Edits to a minibinder against ribosomal protein uL18

The target was large ribosomal subunit protein uL18 from Nanoarchaeum equitans.

Target sequence: MAHGPRYRVPFRRRREGKTVYRKRLKLLLSGKPRLVVRRFNSNILAQLVEYDPKGDRVIFTIHSNVLKKYGWKGHRGNLPSAYLVGLIAGYEALKRGYKEAVLDIGRYKSTKGNALYAVLKGALDAGLNIPHSETILPSEDRIRGEHIANYAKMLKENEELYKKQFSRYLKEGLDPEQLPNHFEEVKQKIISQYQ

Starting binder sequence: MTIKELAEKLIDHFGGDKEAFDRFLSSLLLAVADEEEEEFAEENADVFDFLAEKVTPADVEEFLGEYEDDEEPDGLDNFISILEIVLQLFREEQ

Co-folded model of the target and the binder:
Amino acid sequence: MAHGPRYRVPFRRRREGKTVYRKRLKLLLSGKPRLVVRRFNSNILAQLVEYDPKGDRVIFTIHSNVLKKYGWKGHRGNLPSAYLVGLIAGYEALKRGYKEAVLDIGRYKSTKGNALYAVLKGALDAGLNIPHSETILPSEDRIRGEHIANYAKMLKENEELYKKQFSRYLKEGLDPEQLPNHFEEVKQKIISQYQ
Amino acid sequence: MTIKELAEKLIDHFGGDKEAFDRFLSSLLLAVADEEEEEFAEENADVFDFLAEKVTPADVEEFLGEYEDDEEPDGLDNFISILEIVLQLFREEQ
């Protein structure tokens, strides 16, 4: 009895669905699948969603945890990881015969959206055609993690802060100053898997 | 606890009905695409309460990795991520 009867969702969904449906209708009128990109705390999700008159279909989903099998030792919610997720998602879309998509980042704002636009960059680099403005793409240096490597360089003189800030990297055996090189190694592993 | 053990517990929560579990997971993916995660959790409160009961903070850290700051993460976001990982495992084994 701890949970009681469930709420009557159809009334709420119909009201909220009208607003969401109109936004979704604009995307559906493009005639292209949606590359849905979301951030959940410290992880990135990418889904390819296709419209069907009987209900949308999710063709595939990529969660950033898959980067572990390519040897990724960094955080799974930063710009380098988001790019790598996008690269995988772009290749998975192409492998299934999808040449185009439209980006759907929901209602998220730009500061956290930099990671979401790194997903876009990865998908574009894989060859998936997605309409976008060039000005929203993160710089190559940030995608490679140069900002993280530079921060590690700055903190080296403060050993306590350095170990606190980069404890996960050190536990995994990755020198955070070497993150851009590690990123490139993992990127090449992904590319070779899909060739 | 491993993700595989959690997946097995979730299937058992569905009475061993893998087809019902797969339909639940498919509905989750659509809820994420439509930004209806809160409504989905309300509609499936029994499953999300089960997750809250079985999944410890240590499990979350093992499945999803560490947080960089000391702000408390969104618990629903954690469960959505965990279920996405369960989905990947479940569908690879089918």
């Amino acid at each position: 009895m701890a949970h009681g009867p469930r709420y009557r969702v159809p009334f709420r969904r119909r009201r909220e669905g009208k607003t969401v449906y109109r936004k979704r209708l604009k995307l559906l009128l493009s005639g292209k699948p949606r590359l849905v990109v979301r951030r959940f705390n410290s992880n990135i999700l990418a889904q390819l969603v296709e419209y069907d008159p009987k209900g949308d279909r999710v063709i595939f989903t990529i969660h950033s945890n898959v980067l572990k099998k390519y040897g990724w030792k960094g955080h799974r919610g930063n710009l380098p990881s988001a790019y790598l997720v996008g690269l995988i998602a772009g290749y998975e879309a192409l492998k299934r015969g999808y040449k185009e998509a439209v980006l759907d980042i929901g209602r998220y704002k730009s500061t956290k959206g930099n990671a979401l636009y790194a997903v876009l960059k990865g998908a574009l680099d894989a060859g998936l055609n997605i309409p976008h403005s060039e000005t929203i793409l993160p710089s190559e240096d940030r995608i490679r993690g140069e900002h993280i490597a530079n921060y590690a360089k700055m903190l080296k003189e403060n050993e306590e802060l350095y170990k606190k800030q980069f404890s996960r990297y050190l536990k995994e055996g990755l020198d955070p100053e070497q993150l851009p090189n590690h990123f490139e190694e993992v990127k090449q592993k992904i590319i070779s898997q899909y060739q | 606890m491993t993700i595989k053990e959690l997946a097995e517990k979730l299937i058992d929560h569905f009475g061993g009905d893998k087809e019902a579990f797969d339909r639940f997971l498919s509905s989750l993916l659509l809820a994420v695409a439509d930004e209806e995660e809160e409504e989905f959790a309300e509609e499936n409160a029994d499953v999300f309460d089960f997750l809250a009961e079985k999944v410890t903070p240590a499990d979350v850290e093992e499945f999803l990795g560490e947080y960089e700051d000391d702000e408390e993460p969104d618990g629903l976001d954690n469960f959505i991520s965990i279920l996405e990982i369960v989905l990947q495992l479940f569908r690879e084994e089918q």

All structures and outcomes described here were computed from models of the binding interface, and none was measured.

The first trial made the edit A45E in helix 4 of the binder, where Ala45 had no stable contact with the target. With the binder carrying A45E, its predicted affinity held about steady. Glu45 found no lasting partner either. Binder Glu38 gained a salt bridge with target Arg14 and a hydrogen bond to the backbone of target Arg12, without evident net benefit. The starting sequence remained the working design.

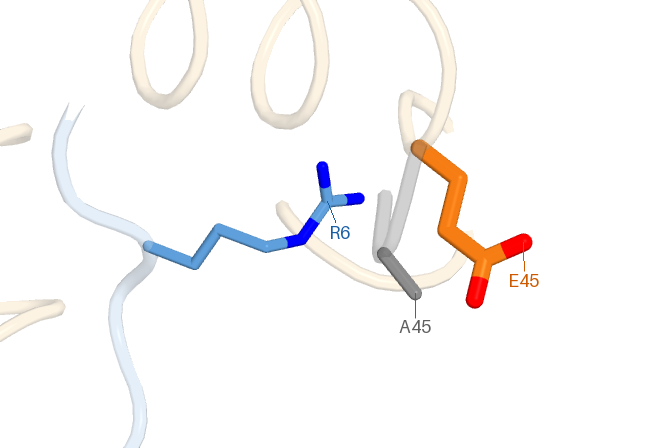
The A45E site is shown near target Arg6, with the old side chain in gray, the new one in orange and the target in blue. Each close-up shows one of several predicted models, with close polar atoms joined by dashes; some don't hold up in repeat predictions, and the text doesn't count them.

Trial 2 introduced E42Q in helix 3, at a glutamate that made no persistent target contact. The E42Q variant was expected to bind on par with the working design and was not kept. Gln42 only grazed target Val9, Pro10 and Phe11. Binder Glu38 gained a salt bridge with target Arg12, while binder Glu84 lost its hydrogen bond to target Gln47. The charge at position 42 appeared dispensable when a polar side chain of similar size took its place.

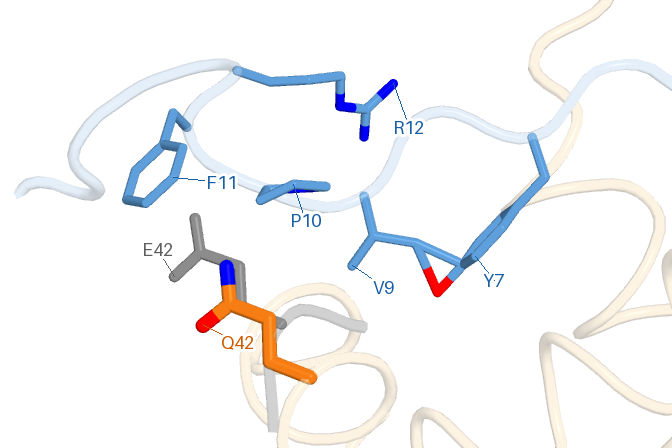
The E42Q site is shown with target Tyr7, Val9, Pro10, Phe11 and Arg12.

Trial 3 made E35Y in the loop after helix 2. Binder Glu35 had rested against target Arg38 and Gly106 and hydrogen-bonded to the backbone of target Arg107. What happened to modelled binding was that it fell sharply, and the edit was dropped. Tyr35 lay against target Val20, Val36, Arg38 and Gly106 and bonded to the target backbone at Asp104 and Gly106, but the binder shifted and its Val32 left target Phe40. A bulky neutral ring probably suited this arginine-flanked site less well than a flexible carboxylate, despite its new contacts.

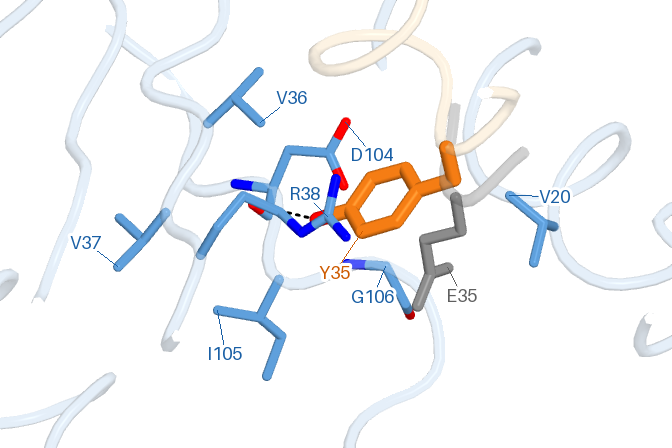
The E35Y site is shown with target residues including Val20, Val36, Arg38, Asp104 and Gly106.

Trial 4 tested E42V, again replacing the helix 3 glutamate that had no regular partner on the target. The prediction was that E42V weakened binding, so Glu42 stayed. Val42 brushed target Tyr7 and Val9, the binder moved, and the hydrogen bond from binder Glu84 to target Gln47 disappeared. That bond had also been lost with the tolerated glutamine, so a likelier cause was valine itself, whose branched, nonpolar side chain is poorly suited to an exposed helix position.

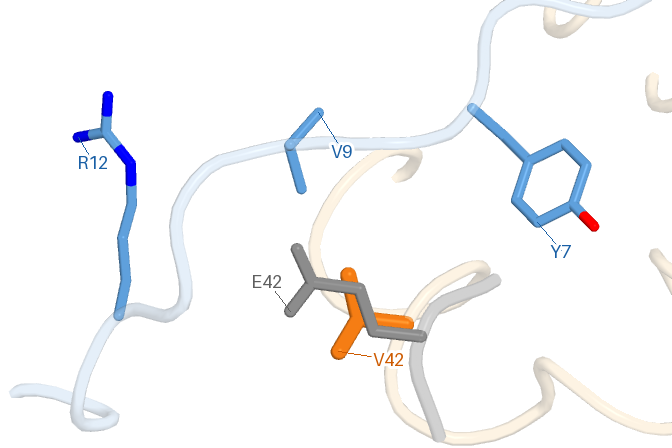
The E42V site is shown with target Tyr7, Val9 and Arg12.

Trial 5 combined two loop edits, E35G+E68D. Binder Glu35 had contacted target Arg38, Gly106 and Arg107, and binder Glu68 had lain against target His75 and hydrogen-bonded to it. The computed effect on binding was negative, and neither edit was retained. In a shifted pose, the Gly35 backbone bonded to target Arg14, Lys18 and Arg107, while Asp68 exchanged target His75 for a salt bridge with target Lys112. Losing the glutamate at position 35 may have been costly, as in trial 3, but the two edits could not be separated.

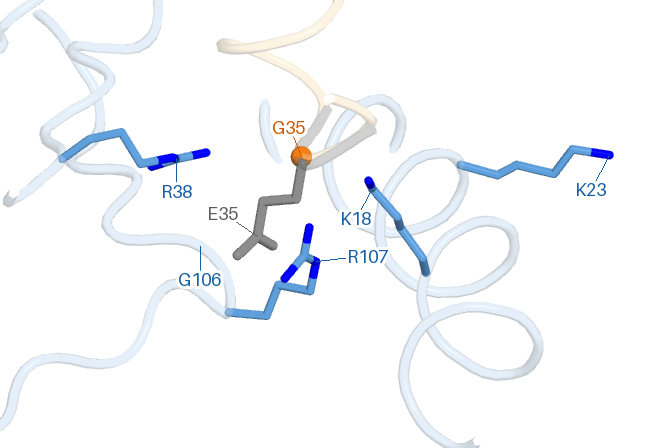
The E35G site is shown with target Lys18, Lys23, Arg38, Gly106 and Arg107.

Trial 6 placed D46Q in helix 4, where Asp46 had no sustained contact with the target. This variant was predicted to bind more tightly than the working design and replaced it. Gln46 made no stable contact itself, but binder Asp74 now leaned on target Arg12 and binder Asn78 hydrogen-bonded to target Tyr7. The benefit was presumably indirect, perhaps because glutamine favors a helix more than aspartate does.

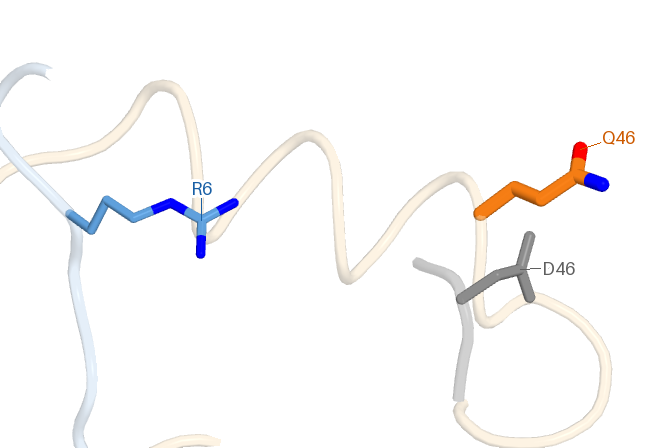
The D46Q site is shown with target Arg6.

Trial 7 made L29E+F63W. Leu29, in binder helix 2, had packed against target Val58 and Thr61, while Phe63, in binder helix 5, had only skimmed target Asn65 and Arg76. With the binder carrying both edits, its predicted affinity rose, and the pair was carried forward. Glu29 still lay against target Val58, and it hydrogen-bonded to target Thr61 through its side chain and to target Gln47 through its backbone. The Trp63 backbone bonded to target Arg76. Binder Glu84 meanwhile lost its bonds to target Gln47 and Thr61, suggesting that Glu29 had taken over those partners. This trial alone could not divide the credit.

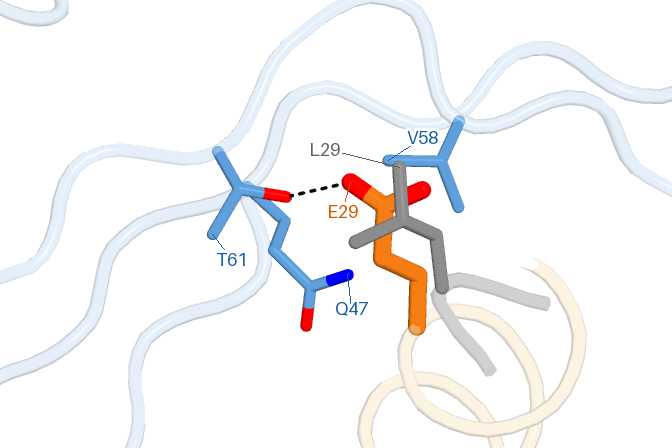
The L29E site is shown with target Gln47, Val58 and Thr61.

Trial 8 introduced Y67D+G75E. The binder's loop residue Tyr67 had rested on target Asn41, and its Gly75, in helix 6, had lightly touched target Tyr7. The variant was expected to bind about as well as the working design and was set aside. Asp67 hydrogen-bonded to target Ser42, and Glu75 formed a salt bridge with target Arg6. The binder also shifted, losing contacts that included the salt bridge from its Glu92 to target Lys69, so gains and losses may have cancelled.

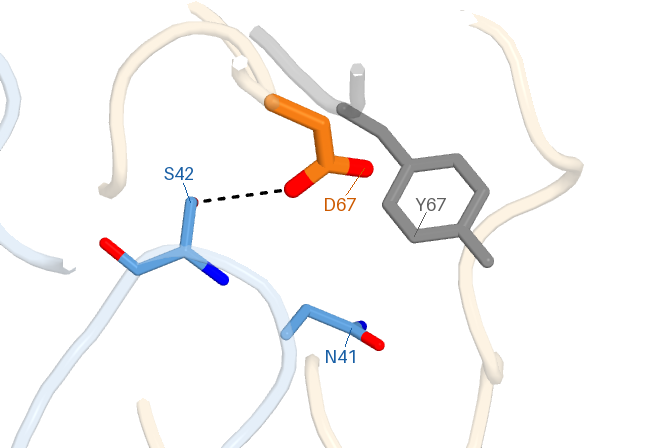
The Y67D site is shown with target Asn41 and Ser42.

Trial 9 made L64V in helix 5, where Leu64 had packed against target Asn43 and bonded to it through the binder backbone. What happened to computed binding was that it went down, and leucine was retained. Val64 made backbone hydrogen bonds to target Asn43 and Arg76, but the packing was gone. Farther away, binder Ala33 and Asp34 lost their polar links to target Arg34. The shorter, branched valine probably fitted the helix and the neighboring target surface less well.

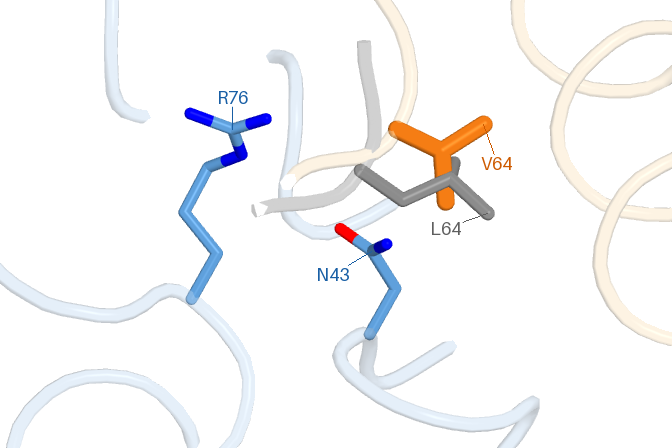
The L64V site is shown with target Asn43 and Arg76.

Trial 10 tested E29Y+A45Q. Binder Glu29 had engaged target Gln47, Val58 and Thr61, whereas binder Ala45 had no lasting contact. The prediction was that the pair greatly weakened binding, and it was discarded. The binder could not be placed reliably on the target, so no new contacts could be assigned. Because position 45 had tolerated glutamate, the large tyrosine at position 29 was the likelier cause, although it was not tested alone.

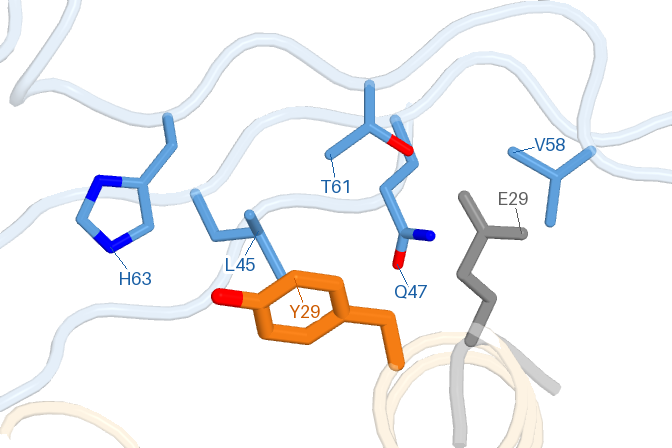
The E29Y site is shown with target Leu45, Gln47, Val58, Thr61 and His63.

Trial 11 made E29L, returning leucine in place of the glutamate that touched target Val58 and bonded to target Gln47 and Thr61. The modelled effect on binding was negative, so Glu29 was kept. In a shifted pose, Leu29 preserved the backbone bond to target Gln47 and packed against target Val58 and Thr61, but it could not hydrogen-bond to the threonine. With binder Trp63 unchanged, this trial isolated a contribution from Glu29. Its advantage probably lay in offering both a short carbon chain for packing and an acceptor for the threonine hydroxyl.

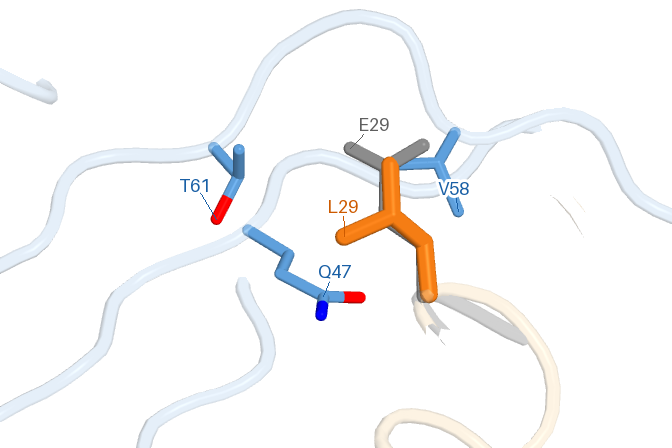
The E29L site is shown with target Gln47, Val58 and Thr61.

Trial 12 made D22S+D34R, both in helix 2. Binder Asp22 had no stable target contact, while binder Asp34 had formed a salt bridge with target Arg34 and sat near the like charge of target Asp56. This variant was predicted to bind slightly more tightly and became the working design. Ser22 remained without a partner. The new binder Arg34 formed a salt bridge with target Asp56 and a backbone hydrogen bond to target Arg24, and binder Ala33 settled against target Val49. Turning a repulsion into an attraction may have helped, partly offset by the loss of the old salt bridge, but neither edit was tested separately.

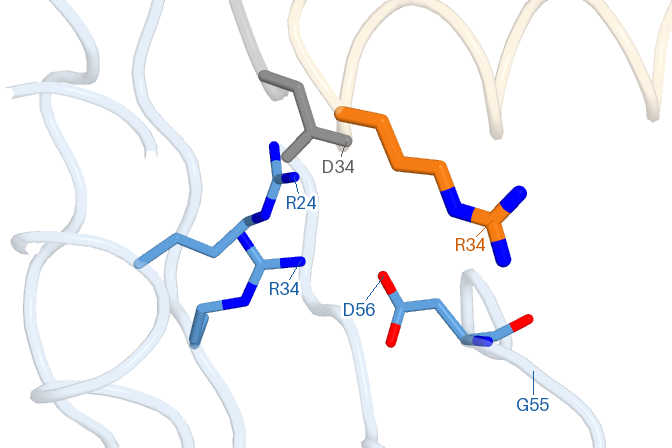
The binder's D34R site is shown with target Arg24, Arg34, Gly55 and Asp56.

Trial 13 introduced E84A in helix 6, where Glu84 had lain against target Leu45 and His63. With the binder carrying E84A, its predicted affinity rose, and the edit was adopted. Ala84 kept the contact with target His63. Binder Gln88 gained a hydrogen bond to that histidine's backbone, binder Glu29 packed against target Thr61, and the backbone of binder Ala33 regained a bond to target Arg38. Glu84 had lost its hydrogen bonds in trial 7, so removing an unpaired charge beside a leucine plausibly let the surfaces fit better.

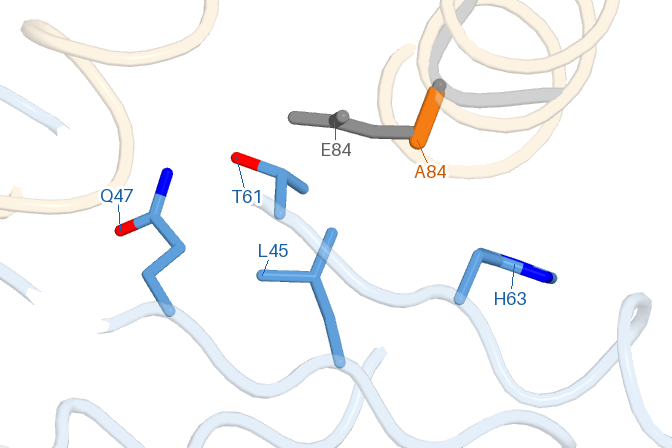
The E84A site is shown with target Leu45, Gln47, Thr61 and His63.

Trial 14 tested Y67D alone, replacing the loop tyrosine that rested on target Asn41. The variant was expected to bind on par with the working design and was not kept. Asp67 again hydrogen-bonded to target Ser42, the binder shifted, and its Gln88 no longer packed against target His63. Aromatic packing and polar bonding seemed roughly interchangeable here.

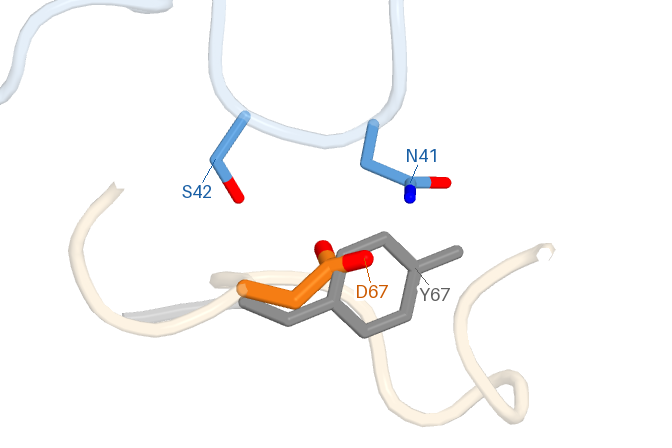
The Y67D site is shown beside target Asn41 and Ser42.

The best design overall was that of trial 13, which carried D22S+L29E+D34R+D46Q+F63W+E84A. Its predicted binding was far better than that of the starting design, and its interface was modelled with confidence.

Final binder sequence: MTIKELAEKLIDHFGGDKEAFSRFLSSLELAVAREEEEEFAEENAQVFDFLAEKVTPADVEEWLGEYEDDEEPDGLDNFISILAIVLQLFREEQ

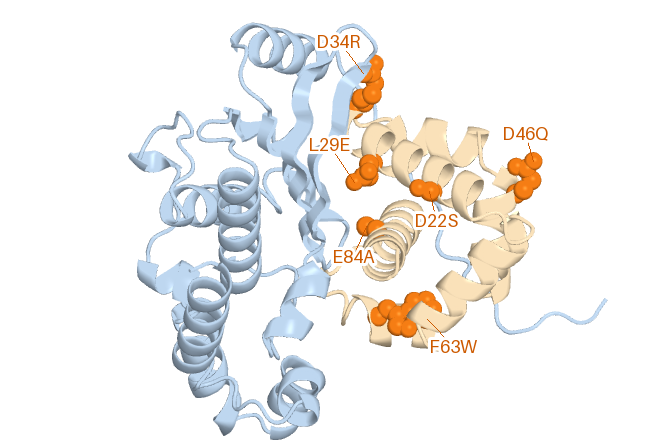
The whole final complex is shown with the target in pale blue, the binder in pale orange and the side chains that differ from the start as orange spheres.

Taken together, the predictions favored a binder that met the target's strands with helix 2, the following loop and helix 6. Binder position 29 did best with glutamate, which both packed and hydrogen-bonded at target Val58 and Thr61. Position 35 also favored glutamate, beside target Arg38 and Arg107. Arginine at binder position 34 complemented target Asp56, although it lay near the like charge of target Arg24 and its slight gain came in a paired edit. Binder Val32 and Ile80 supplied nonpolar surface against target Phe40, and position 84 favored a small, uncharged alanine beside target His63, supported by binder Ser81, Ile85 and Gln88.

Elsewhere on the binder, the predictions preferred leucine to valine at position 64 and glutamine to aspartate at position 46, while Asn78 and Phe79 held target Tyr7. Binder Trp63 and Ser22 were carried along without a demonstrated benefit of their own, and position 67 accepted tyrosine or aspartate. The predictions argued against tyrosine at binder position 35, valine at 42 or 64, leucine at 29 and an unpaired glutamate at 84, and less directly against tyrosine at 29 and glycine at 35. New contacts that came with a shift of the whole binder never improved predicted binding in these trials.